# Mutational analysis of a minibinder against HPr

The starting design was a 76-residue minibinder for which no reliable placement could be predicted on its target, the bacterial phosphocarrier protein HPr. All structures and changes in binding described here were computed from modelled interfaces, not measured.

Target sequence: MVTREVTIVNRLGLHARAAAKFVRLASQHAATVRVARGARELDGKSILGLLLLGAASGSTIVIRAEGVDAEHAVESLAALVAEGFGES

Starting design: DLREVLDIVNELLDDLPKDMASFLREVANAMGDARVNRGVDEAERMYRGADPHDYSGVVREARRVVRMAKEILANQ

Each variant was made from, and compared with, the best design so far, termed the reference. Mutations always denote binder residues.

## L12H + E26S

Leu12, in a loop, became histidine, and Glu26, in helix 2, became serine; neither had assignable contacts. The variant ranked lower than the start. Its placement was also uncertain, leaving no structural explanation.

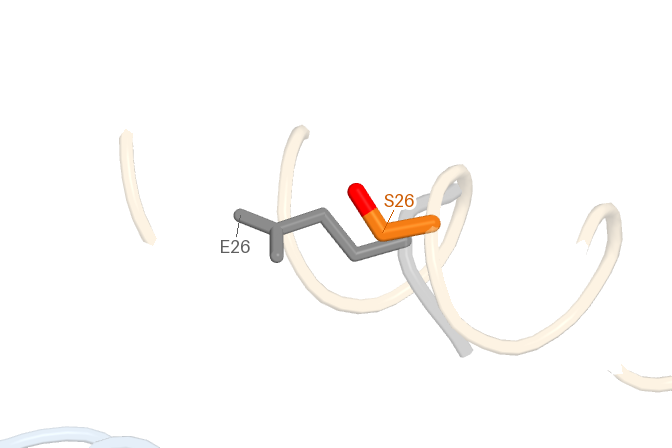
E26S, with the old binder laid onto the new pose, the old side chain gray and the new one orange; target residues, elsewhere blue, are too distant to be drawn. The close-ups each come from a single predicted structure, whose polar contacts are dashed; the description keeps to bonds found in a majority of the models.

## D1M

The N-terminal Asp1, likewise without defined partners, was replaced by methionine. This was predicted to boost binding greatly, and the variant became the reference. The binder now adopted a well-defined pose, with Met1 against the target's Leu48, Leu51 and Leu52. A flexible, nonpolar side chain probably suited this leucine patch, where a carboxylate would be costly to bury.

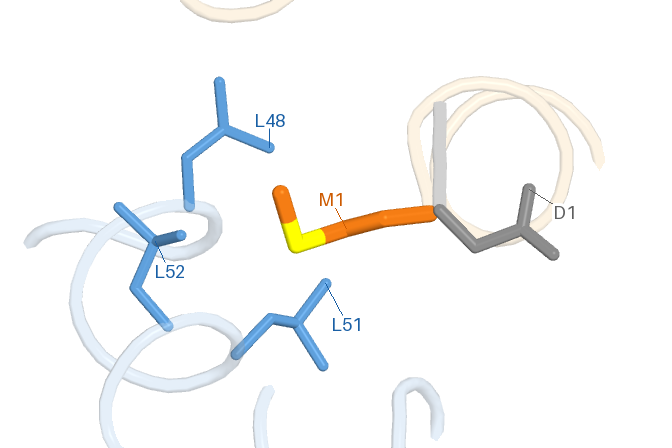
D1M beside target Leu48, Leu51 and Leu52, with the old binder laid onto the new pose.

## I8D

Ile8, in helix 1, rested on the target's Ala16 and was changed to aspartate. The calculation strongly disfavored the mutation. No dependable pose remained, plausibly because a charge had replaced a hydrophobic contact.

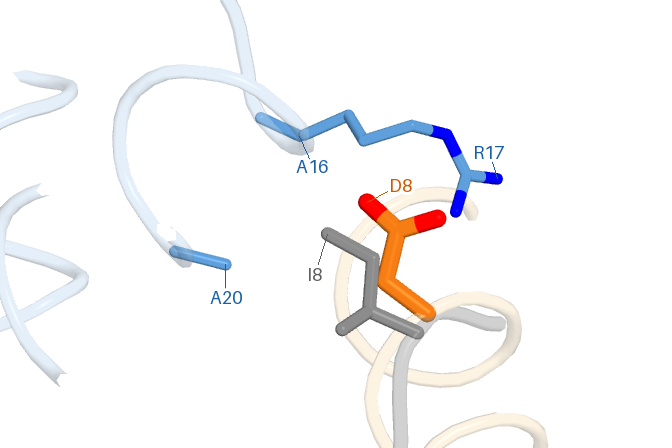
I8D superimposed on the earlier pose, near target Ala16, Arg17 and Ala20.

## M1W

Tryptophan replaced Met1, which lay against the target's Leu48, Leu51 and Leu52. The variant ranked far lower and could not be placed reliably. Hydrophobicity alone seemed insufficient: the rigid indole may not have fitted where methionine could bend.

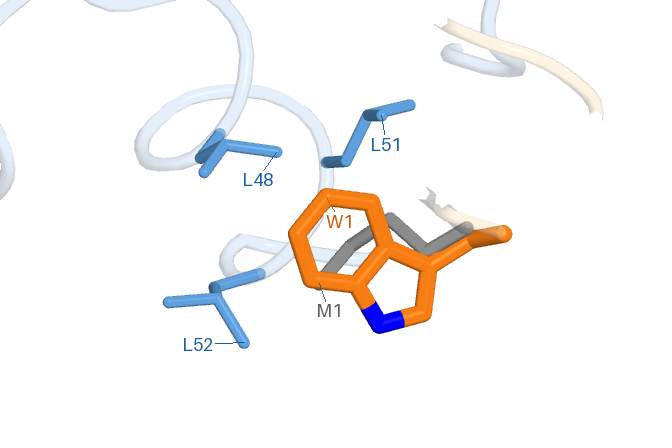
M1W superimposed on the earlier pose, with target Leu48, Leu51 and Leu52.

## F23I

Phe23, in helix 2, covered the target's Ala20, Val23 and Ile47 and was mutated to isoleucine. This was predicted to impair binding severely. The pose became uncertain, perhaps because a shorter, branched side chain could not span that nonpolar surface.

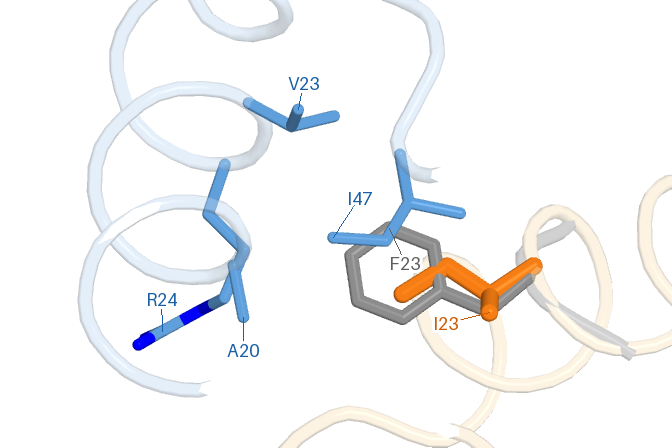
F23I superimposed on the earlier pose, with target Ala20, Val23, Arg24 and Ile47.

## F23M

The same phenylalanine, over the same surface, was next exchanged for methionine. The change was computed to be highly unfavorable, and again no clear pose emerged. Since neither a branched nor a flexible hydrophobe could substitute, the broad, flat ring probably mattered.

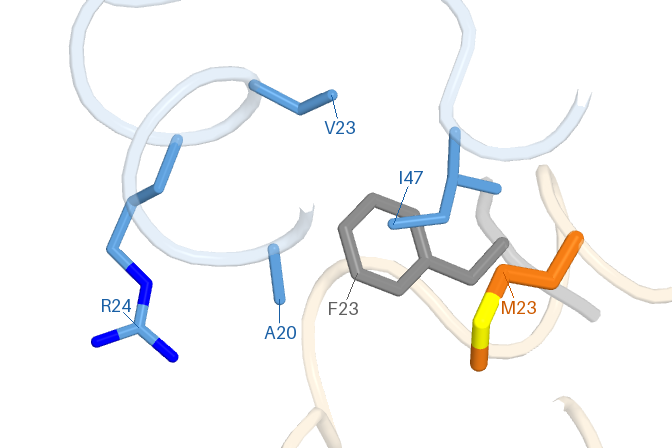
F23M with target Ala20, Val23, Arg24 and Ile47.

## L13P

Leu13, a loop residue with no persistent target contact, became proline. The variant was strongly favored by the calculation and became the reference. Pro13 made no lasting contact either, and the binder's Leu16 lost its packing against the target's Arg24, so the contacts did not explain the gain. Proline may have stiffened the loop between helices 1 and 2.

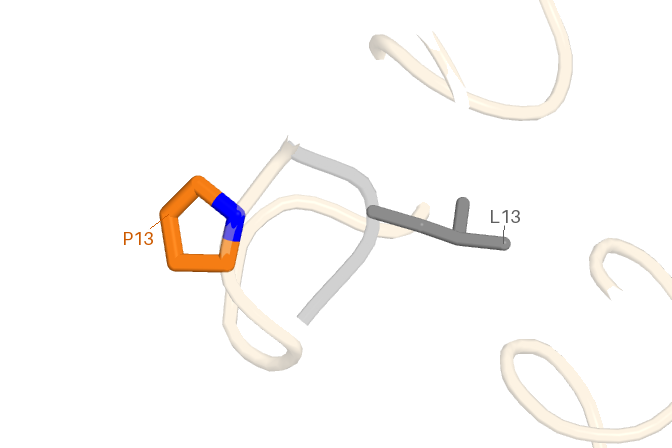
L13P, with the old binder laid onto the new pose and no target residue near enough to draw.

## L16G + D19L

Leu16, a loop residue that now only grazed the target's Arg24, became glycine. Asp19 in helix 2, which lay against that arginine and formed a salt bridge with it, became leucine. Predicted binding was essentially unchanged, and the reference was retained. Gly16 had no stable contact, while Leu19 still leaned on Arg24. The salt bridge may have been dispensable, although opposing effects could have cancelled.

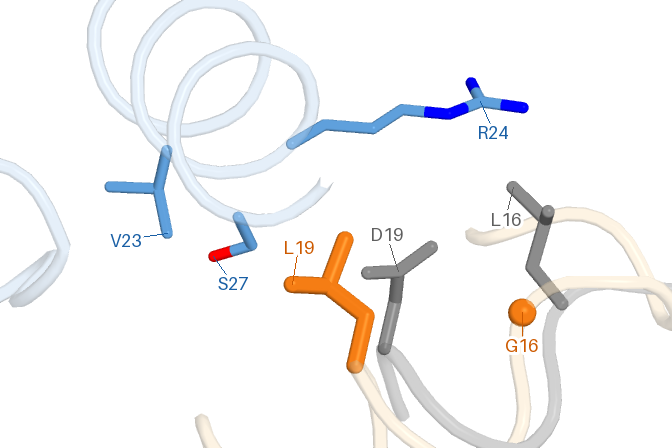
L16G + D19L with target Val23, Arg24 and Ser27.

## I8V + D19L

Ile8, then touching the target's Ala16 and Arg17, was shortened to valine, and leucine again replaced Asp19, the salt-bridge partner of target Arg24. The pair was predicted to improve binding and was carried forward. Val8 kept both contacts, Leu19 lay against Arg24, and the binder's Leu16 regained its packing there. Valine may have fitted more comfortably, and the leucines may have suited the arginine's aliphatic stem, but neither mutation was tested alone.

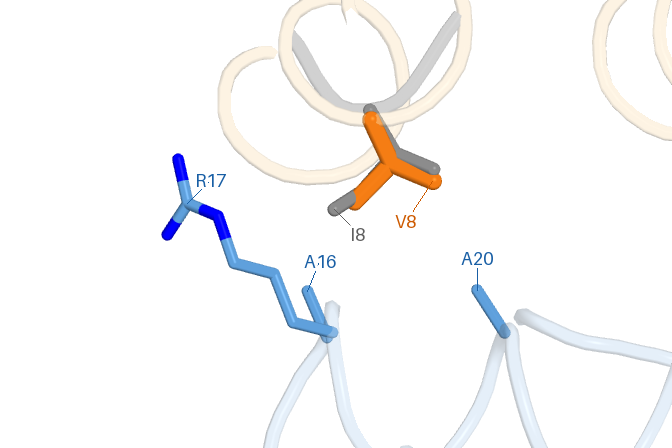
I8V with target Ala16, Arg17 and Ala20.

## V5W + V8E

In helix 1, Val5 touched the target's Ile47, and Val8 its Ala16 and Arg17; they became tryptophan and glutamate, respectively. The variant ranked far lower and lacked a trustworthy pose. Crowding at position 5, buried charge at position 8, or both could have been responsible.

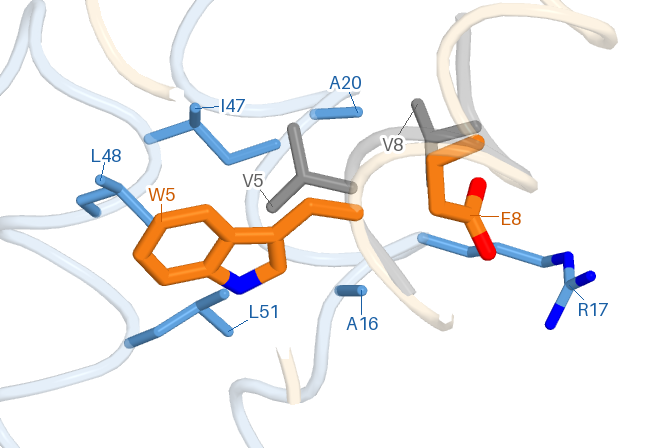
V5W + V8E superimposed on the earlier pose, with target Ala16, Arg17, Ala20, Ile47, Leu48 and Leu51.

## N10E + E11D

Also in helix 1, Asn10, which had no regular target partner, became glutamate, and Glu11, salt-bridged to the target's Arg17, became aspartate. The variant ranked about level with the reference and was not adopted. Neither new residue held a target contact, suggesting that the bridge contributed little, as is common for exposed ion pairs.

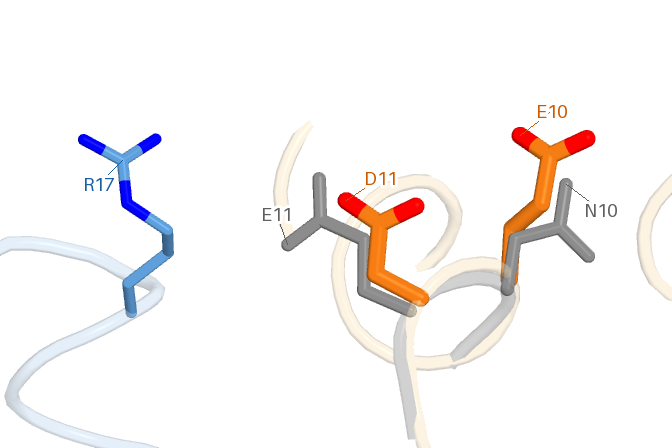
N10E + E11D with target Arg17.

## M1V + D7W

Valine replaced Met1 on the target's leucine patch, and tryptophan replaced Asp7, a helix 1 residue without a consistent contact. Together they were predicted to diminish binding sharply. Val1 reached only the target's Leu51, while Trp7 settled on the target's Arg17 and the binder's Val8 lost that contact. Poorer coverage of the patch was a plausible cause, though inseparable from the tryptophan's effect.

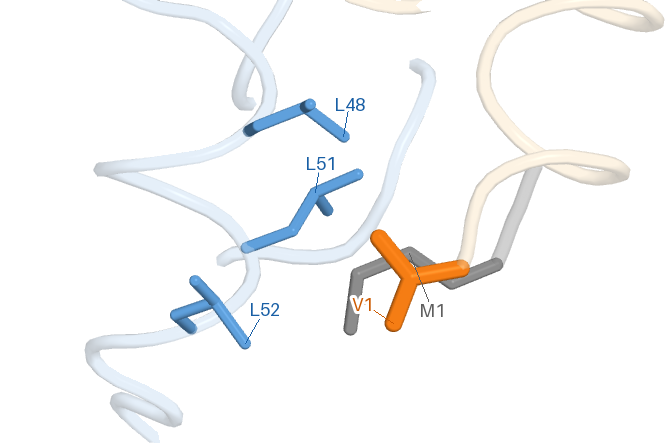
M1V with target Leu48, Leu51 and Leu52.

## E26S

Glu26 lay against the target's Ser46 and Leu48, hydrogen-bonding to Ser46 and to the backbone of Ile47 and Leu48. Its mutation to serine, this time alone, was strongly disfavored by the calculation. Ser26 still touched Leu48 but lost the hydrogen bonds. Glutamate probably capped the exposed backbone amides where the target's loop entered a helix, a site serine was too short to reach.

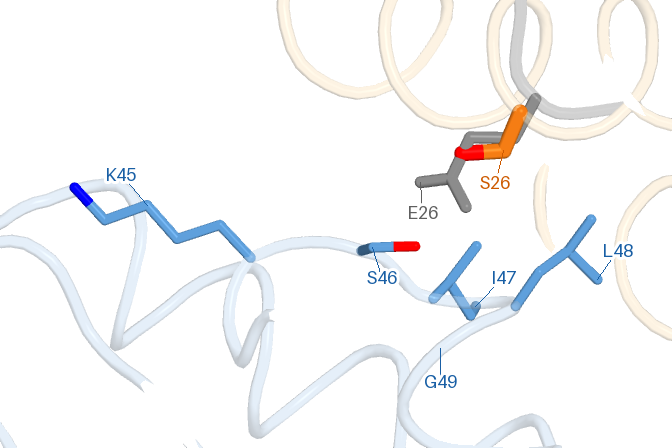
E26S with target Lys45, Ser46, Ile47, Leu48 and Gly49.

## E26L

The same hydrogen-bonded glutamate was then changed to leucine. This was computed to be very unfavorable, and the binder could no longer be positioned with confidence. Leucine offered bulk but no acceptor atoms, supporting the inference that the site required both reach and polarity.

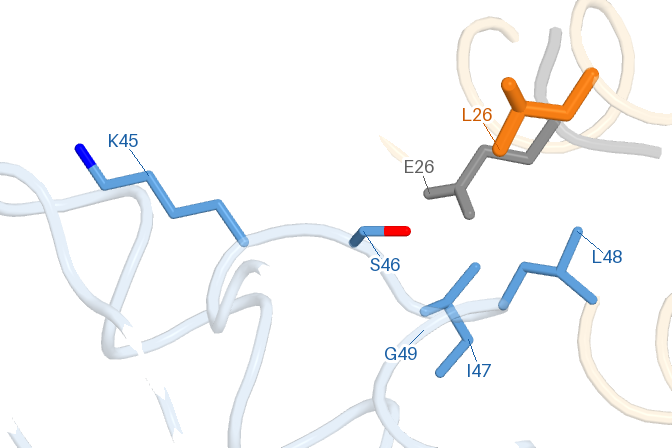
E26L with target Lys45, Ser46, Ile47, Leu48 and Gly49.

## L2F + V8Y

Leu2, in helix 1 against the target's Leu48, became phenylalanine, and Val8, against the target's Ala16 and Arg17, became tyrosine. The variant was predicted to impair binding greatly and had no settled pose. One or both rings may have been too large to let the helix lie close.

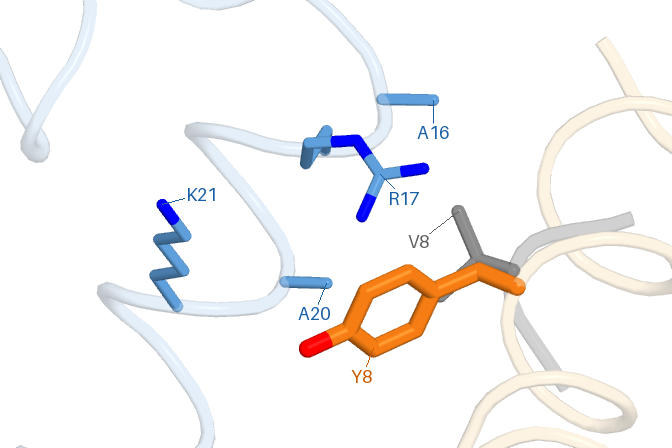
V8Y with target Ala16, Arg17, Ala20 and Lys21.

## L16D

Leu16, resting on the target's Arg24, was replaced by aspartate. The variant ranked far lower. Asp16 formed a salt bridge with Arg24, but the pose shifted. The binder's Glu4 gained a salt bridge to target Arg40, and its Val8 and Leu19 met target Leu52 and Ala20, respectively. Meanwhile, Met1 left target Leu48 and Leu51, and Leu2 left Leu48. Because glycine had been tolerated here alongside D19L, the new charge, more than the missing leucine, probably drew the binder away from its hydrophobic contacts.

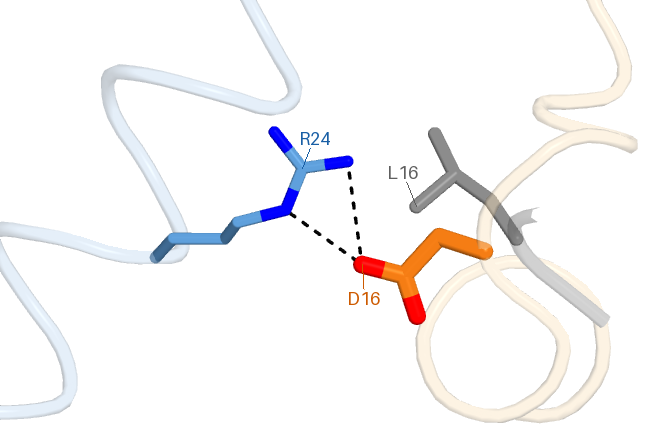
L16D with target Arg24, the old binder laid onto the new pose.

## The final design and the preferences of HPr

The best design, D1M + I8V + L13P + D19L, ranked far above the start and had a confidently predicted interface.

Final sequence: MLREVLDVVNELPDDLPKLMASFLREVANAMGDARVNRGVDEAERMYRGADPHDYSGVVREARRVVRMAKEILANQ

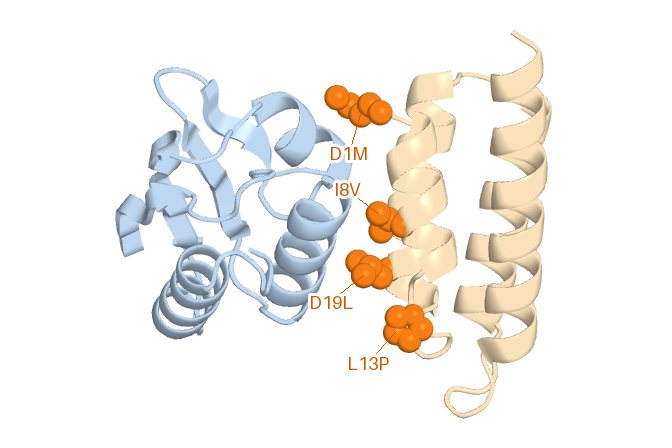
The final complex, with HPr pale blue, the binder pale orange and side chains that differ from the start as orange spheres.

The predictions favored close-fitting hydrophobic contacts beside a polar anchor. These comprised a flexible methionine at binder position 1 on the target's Leu48, Leu51 and Leu52; phenylalanine at 23 over its Ala20, Val23 and Ile47; and glutamate at 26 bonded to its Ser46 and the adjoining backbone. Aliphatic residues at binder positions 2, 5 and 8, proline at 13, and leucines at 16 and 19 against target Arg24 completed the preferred arrangement.

The calculation disfavored variants with charge at position 8, aspartate at 16, bulky aromatics at the N-terminus or along helix 1, or replacements for Phe23 or Glu26. Peripheral salt bridges appeared expendable, and new ones were not predicted to compensate for lost contact with the target's leucine patch.